Scientist: The target is a 3-hydroxyacyl-CoA dehydrogenase C-terminal domain-containing protein: MLPEFGVHPFEARKECTGFIFNRIWAAIKRESLAVVAEGVARPEDVDGMFKSNLGVPAGPFQMMDAVGLDVVLDIENHYADEFPHLPRHVRELLQSYVDAGKLGVKSGEGFYSYRSGA

The starting nanobody is: EVQLVESGGGVVQPGGSLRLSCAASGFTLSDYYMYWYRQAAGIERELIASITKSGSINYVDSVKGRFTISRDNSENTMYLQMNSLRAEDTGLYYCAKYDTDNELEIFLRGLVALVWGQGTLVTVSS

In silico complex, binder last:
């Protein structure tokens, strides 16, 4: 008899998406924020392009607001510690929202408003 | 079982000080993003302060310079030092955290991913 491996079953679609997506997602967030910080487009323009072109239900700014801009900034600061050449204007944009208390859904406002009647 | 228990609320005069505590059990506080919220009568809960896993701290403008968030990892407790209290600071103060640190899970579950304490009442009156 051959020995058996004890391998945990893994729900590939949900759990794998979260795990695999983190590295690619960090790059998407940084470039999306750069577009806005450089004045090329507004958050709603970027999200609209993602939704229409990729057929996704939410764009990166909607997703960042759902996660929280404090979390997004903390992750980006971690990358900047490791890679000091990363652009500052991305973190500066995020910092300006965080300093104003605009953390996203959990605070009622981020790049978008989530208050009643908005 | 995950629990957050706020304490330290009370009645104080304008210009006074209070220190709130958020005792955490069932998890290691420094592994999570932690928040202080407050709720005045008839108003939605509002975020007032946050501390990240790395220890970065943020405040909303209305409390900046007056309130200080900190944590003591050996006691698994987060604090809110409130100075120069004003009448508009009156409300029920809550600590909160997400029940996960996975961004996709937070996105998919939204606001229901927050876990709350029961709150501690702060009353600022002359």
């Amino acid at each position: 008899m051959l020995p058996e491996f004890g391998v945990h079953p893994f729900e590939a679609r949900k759990e794998c998406t979260g795990f695999i997506f983190n590295r690619i997602w960090a790059a998407i967030k940084r470039e999306s924020l750069a577009v806005v910080a450089e004045g090329v487009a507004r958050p709603e323009d970027v999200d609209g392009m993602f939704k229409s072109n990729l057929g996704v239900p939410a764009g990166p700014f909607q997703m960042m607001d759902a996660v929280g801009l404090d979390v997004v900034l903390d992750i980006e600061n971690h990358y900047a510690d490791e890679f000091p050449h990363l652009p500052r204007h991305v973190r500066e944009l995020l910092q300006s929202y965080v300093d104003a208390g605009k953390l996203g859904v959990k605070s009622g406002e981020g790049f978008y408003s989530y208050r009643s009647g908005a | 079982e995950v629990q957050l228990v706020e304490s330290g609320g009370g009645v104080v005069q304008p210009g006074g000080s209070l220190r709130l505590s958020c005792a955490a059990s069932g998890f290691t506080l420094s592994d999570y993003y932690m928040y202080w919220y407050r709720q005045a009568a008839g108003i939605e809960r509002e975020l007032i302060a946050s501390i990240t896993k790395s220890g970065s701290i943020n405040y909303v403008d209305s409390v900046k310079g007056r309130f200080t968030i900190s944590r003591d990892n050996s006691e698994n407790t987060m604090y809110l030092q409130m100075n120069s209290l004003r009448a508009e600071d009156t409300g029920l103060y809550y600590c909160a955290k997400y029940d996960t640190d996975n961004e996709l899970e937070i996105f998919l579950r939204g606001l229901v991913a927050l876990v709350w304490g029961q709150g501690t009442l702060v009353t600022v009156s002359s």

Colleague: Structures and binding effects here are model predictions, so experiments might show something different.

Scientist: Numbering sequentially along each chain, could you tell me whether T52→R in the binder's CDR2 improves affinity?

Colleague: No, predicted affinity drops. T52 packs against and hydrogen-bonds to target D74, while arginine has no reliable placement. Despite its complementary charge, it may be too long here.

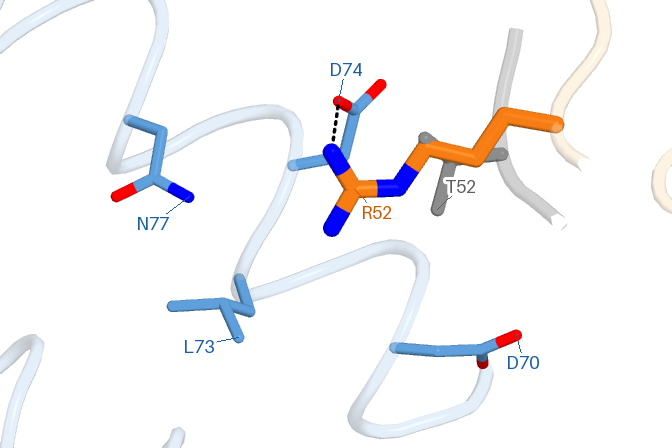
T52→R, with the old side chain gray, the new one orange, and target residues including D70 and D74 blue. The close-ups each come from a single predicted structure, whose polar contacts are dashed; some don't hold up in repeat predictions, and the text doesn't count them.

Scientist: Is combining Y35→F, S54→G, L104→F and L114→D bad news for binding?

Colleague: Yes, predicted binding suffers badly. The binder loses the Y35 and S54 hydroxyls that bond to target D70 and D74. That may matter, but no single edit can be blamed.

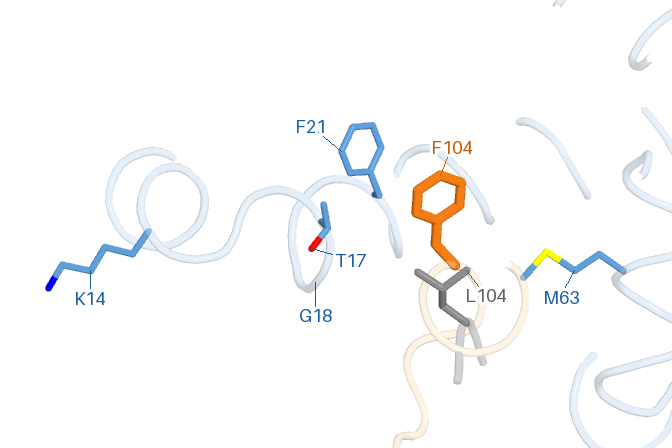
L104→F beside target T17, G18 and F21.

Scientist: Is N58→S in CDR2 likely to make the binder stickier?

Colleague: Yes, it is predicted to be stickier and becomes the reference for the next step. Asparagine only rests against target V98. The shorter serine hydrogen-bonds to that residue's backbone and touches target L103, while binder T52 gains contact with target D70, suggesting a closer fit.

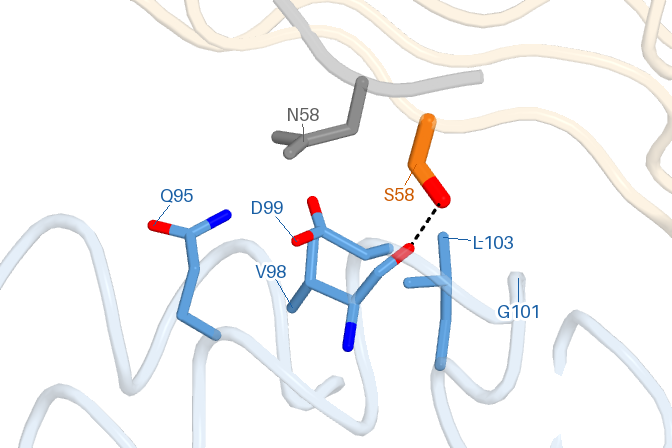
N58→S beside target V98 and L103.

Scientist: Summarise the binding consequence of Y33→Q in CDR1.

Colleague: Greatly reduced predicted binding. Y33 lies against target V71 and D74 and hydrogen-bonds to the latter. Glutamine, whose placement is uncertain, can form hydrogen bonds but probably cannot replace the ring's broad packing surface.

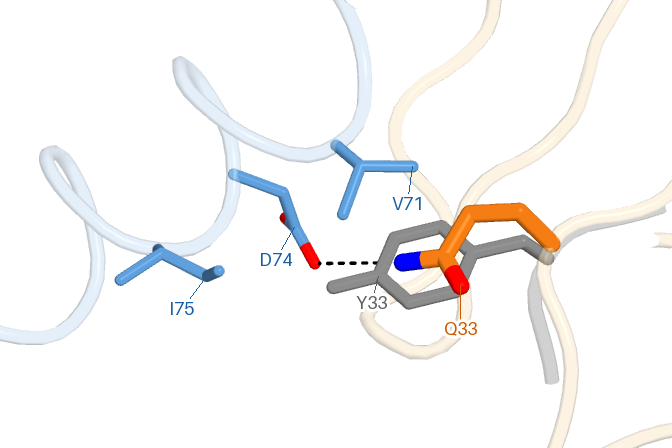
Y33→Q beside target V71, D74 and I75.

Scientist: What's the verdict on E103→R in CDR3?

Colleague: Unfavourable, with far weaker modelled binding. E103 forms a salt bridge with target K29 and a hydrogen bond with target W25. Arginine would put one positive charge near another, a plausible cost.

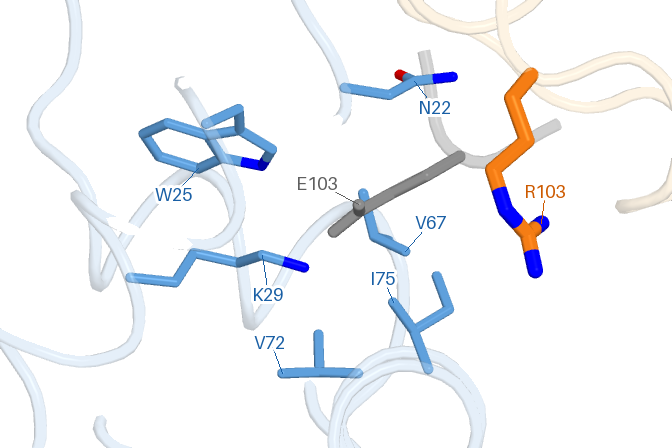
E103→R laid onto the earlier pose, beside target W25 and K29.

Scientist: Does the set Y33→R, Y35→F, T52→S and S54→R reduce binding?

Colleague: Yes, computed binding falls sharply, with no dependable pose. All four original residues hydrogen-bond to target D70 or D74. Added positive charge apparently cannot replace that network, though the individual effects are unresolved.

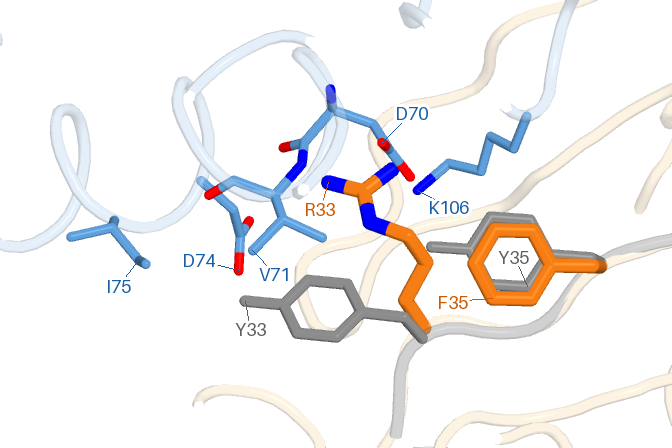
Y33→R and Y35→F laid onto the earlier pose, beside target D70, D74 and K106.

Scientist: Could you tell me whether Y33→N, Y35→R, E103→W and F107→L together improve affinity?

Colleague: No, expected affinity drops steeply. The binder gives up two interface tyrosines, its salt bridge to target K29 and a ring against target M63, A66 and V67. This step cannot separate those changes.

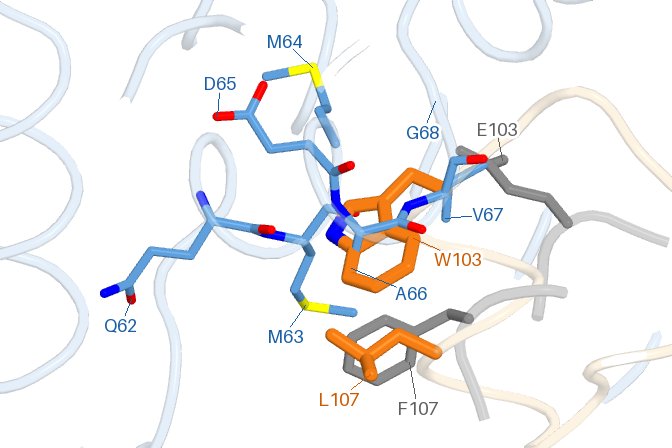
E103→W and F107→L laid onto the earlier pose, beside target M63, A66 and V67.

Scientist: Are D31→E, T52→N, A113→P and L114→D together bad news?

Colleague: Yes, predicted binding suffers heavily. Of these binder residues, only T52 makes steady contact, with target D70 and D74. Replacing it may hurt, or proline may distort CDR3, but the contacts don't settle the cause.

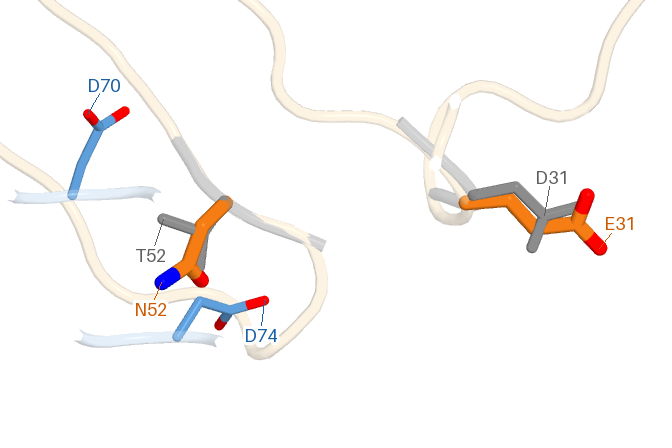
T52→N and D31→E laid onto the earlier pose, with target D70 and D74.

Scientist: Is E103→D likely to make the binder stickier?

Colleague: No, it is predicted to be much less sticky. Aspartate keeps the charge but is one carbon shorter, so it may not reach target K29 and W25. Taken with the arginine result, this suggests that both length and charge matter.

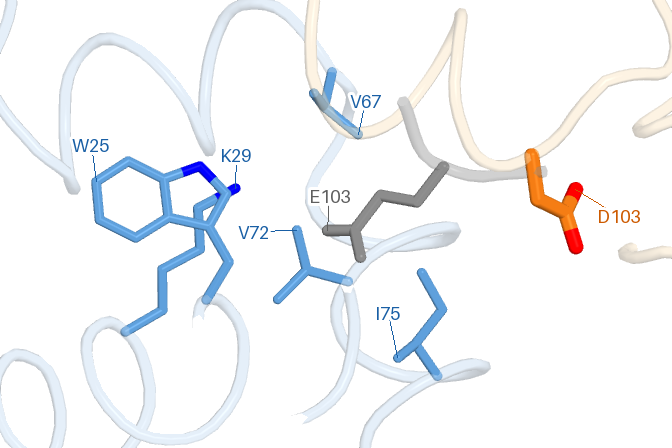
E103→D beside target W25, K29 and I75.

Scientist: Summarise the consequence of F107→L alone, in CDR3.

Colleague: Enhanced predicted binding, so it joins S58 in the reference. Leucine keeps hydrophobic contact with target M63 and V67 but loses A66. Those contacts don't explain the gain.

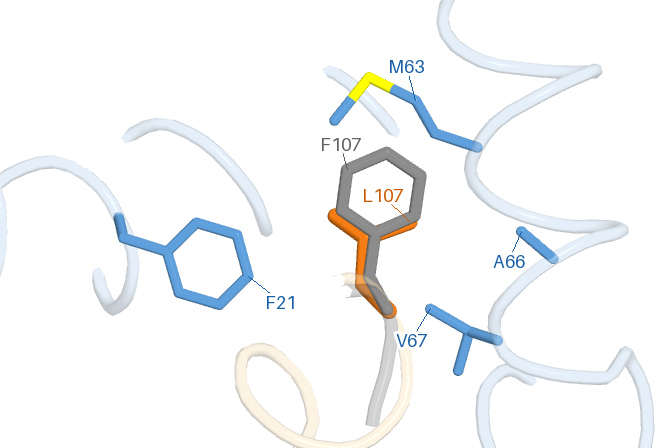
F107→L beside target M63, A66 and V67.

Scientist: What's the verdict on Y33→F, Y35→F, I106→V and L107→H?

Colleague: Unfavourable, with much weaker computed binding. The phenylalanines lack the hydroxyls that bond to target D74 and D70, while the CDR3 edits offer less hydrophobic surface to target V67 and M63. Either change could contribute.

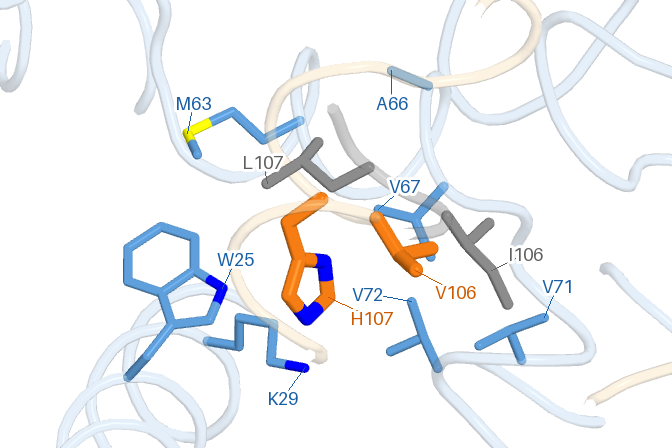
L107→H and I106→V beside target M63, V67 and V71.

Scientist: Does S50→K in CDR2 reduce binding?

Colleague: Yes, predicted binding drops greatly. S50 only grazes target D70 and L103. Lysine could in principle pair with that aspartate, but it has no clear placement, perhaps for lack of room.

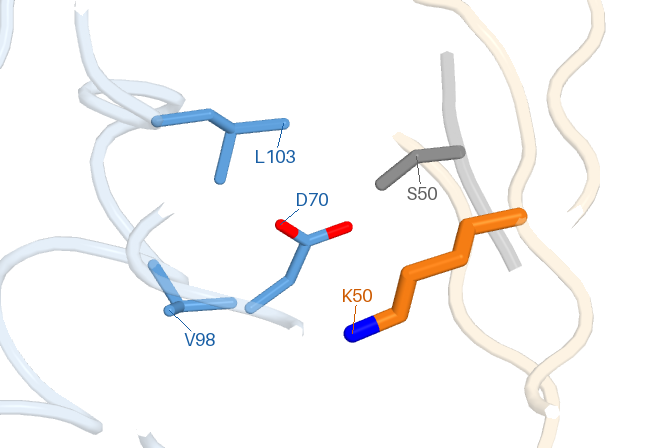
S50→K beside target D70, V98 and L103.

Scientist: Could you tell me whether L104→W in CDR3 improves affinity?

Colleague: No, modelled affinity falls a long way. Leucine sits against target F21, and the pose with tryptophan is uncertain. The larger ring may be hard to accommodate in this version of the binder.

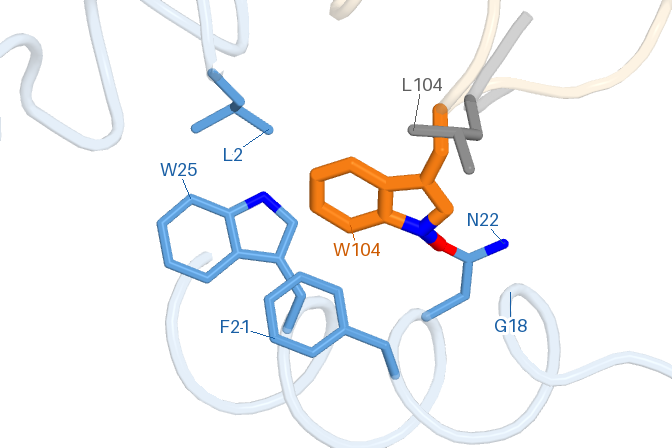
L104→W beside target G18, F21 and N22.

Scientist: Is L104→W together with S50→T, T52→L and Y59→I bad news?

Colleague: Yes, predicted binding suffers, though less severely. Here W104 does settle against target F21, W25 and M63, with a hydrogen bond to N22, and binder T50 meets target L103. However, binder positions 52 and 54 both lose their hydrogen bonds to target D74, which may outweigh the added packing.

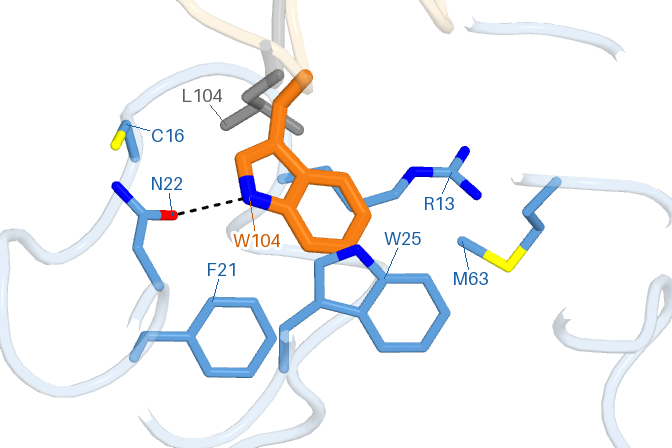
L104→W beside target F21, N22, W25 and M63.

Scientist: Are I57→T, Y59→A, I106→F and L107→W likely to make the binder stickier?

Colleague: Yes, it is predicted to be stickier, and all four enter the reference. Where leucine touches target M63 and V67, W107 also reaches F21, W25, K29, M64 and V72. Binder F106 keeps target V67 and adds V71, while positions 57 and 59 make little contact before or after.

Elsewhere, binder Y98 gains a hydrogen bond to the target's V67 backbone, though binder S58 loses its packing and E103 its bond to target W25. Fuller coverage of this largely hydrophobic patch plausibly explains the gain, but no edit is isolated.

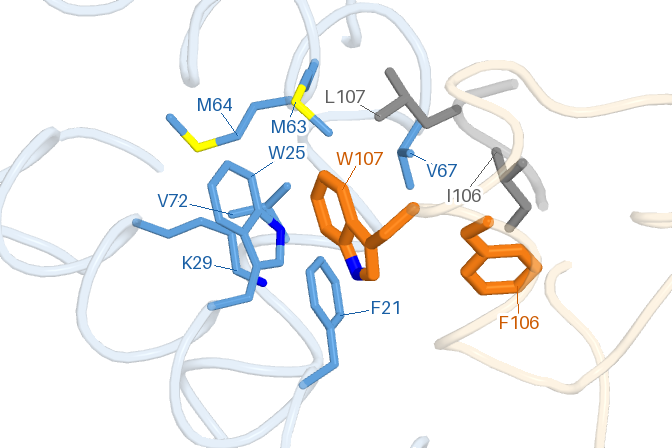
L107→W and I106→F, with the old binder laid onto the new pose, beside target F21, W25, M63 and V67.

Scientist: Summarise the consequence of A59→Y, Y98→L, W107→Y and V112→D.

Colleague: Strongly reduced predicted binding. Leucine cannot make binder Y98's hydrogen bonds to target V67 and K106, the ring at 107 shrinks, and a charge replaces the valine resting on target V67. Any of these could hurt.

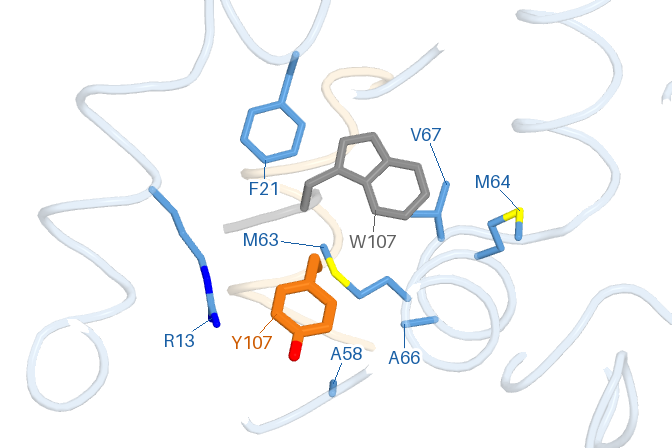
W107→Y beside target F21, M63 and V67.

Scientist: What's the verdict on W107→M?

Colleague: Unfavourable, with far weaker binding expected. Methionine is hydrophobic but finds no convincing position, and probably cannot span target F21, W25, M63 and V72 as tryptophan does. Since leucine serves in an earlier reference, the need for a large ring may depend on the surrounding edits.

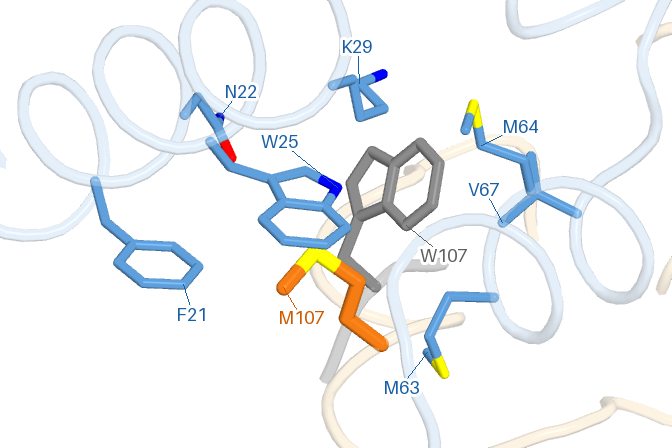
W107→M beside target F21, W25, M63 and M64.

Scientist: Which design ranks best overall?

Colleague: The one carrying I57→T, N58→S, Y59→A, I106→F and F107→W: EVQLVESGGGVVQPGGSLRLSCAASGFTLSDYYMYWYRQAAGIERELIASITKSGSTSAVDSVKGRFTISRDNSENTMYLQMNSLRAEDTGLYYCAKYDTDNELEFWLRGLVALVWGQGTLVTVSS

Its predicted binding is far better than the start's, with moderate confidence in the modelled interface.

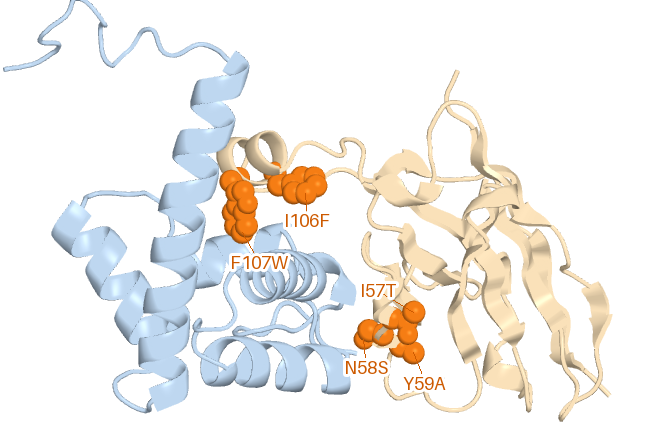
The final complex, with the target pale blue, the binder pale orange and side chains that differ from the start as orange spheres.

Scientist: What does this target want from a binder?

Colleague: The predictions favour hydroxyl groups facing target D70 and D74, supplied by binder Y33, Y35, T52 and S54, plus a small serine at 58 bonding to the target's V98 backbone. In CDR3, they favour tryptophan at 107 across the hydrophobic patch around target M63 and V67, accompanied by binder F106, Y98 and V112, with glutamate kept at 103 and leucine at 104.

They argue against long, positive side chains at binder positions 50 and 52, losing the ring at 33, shortening or reversing the acidic side chain at 103, and shrinking W107 once its neighbours are in place.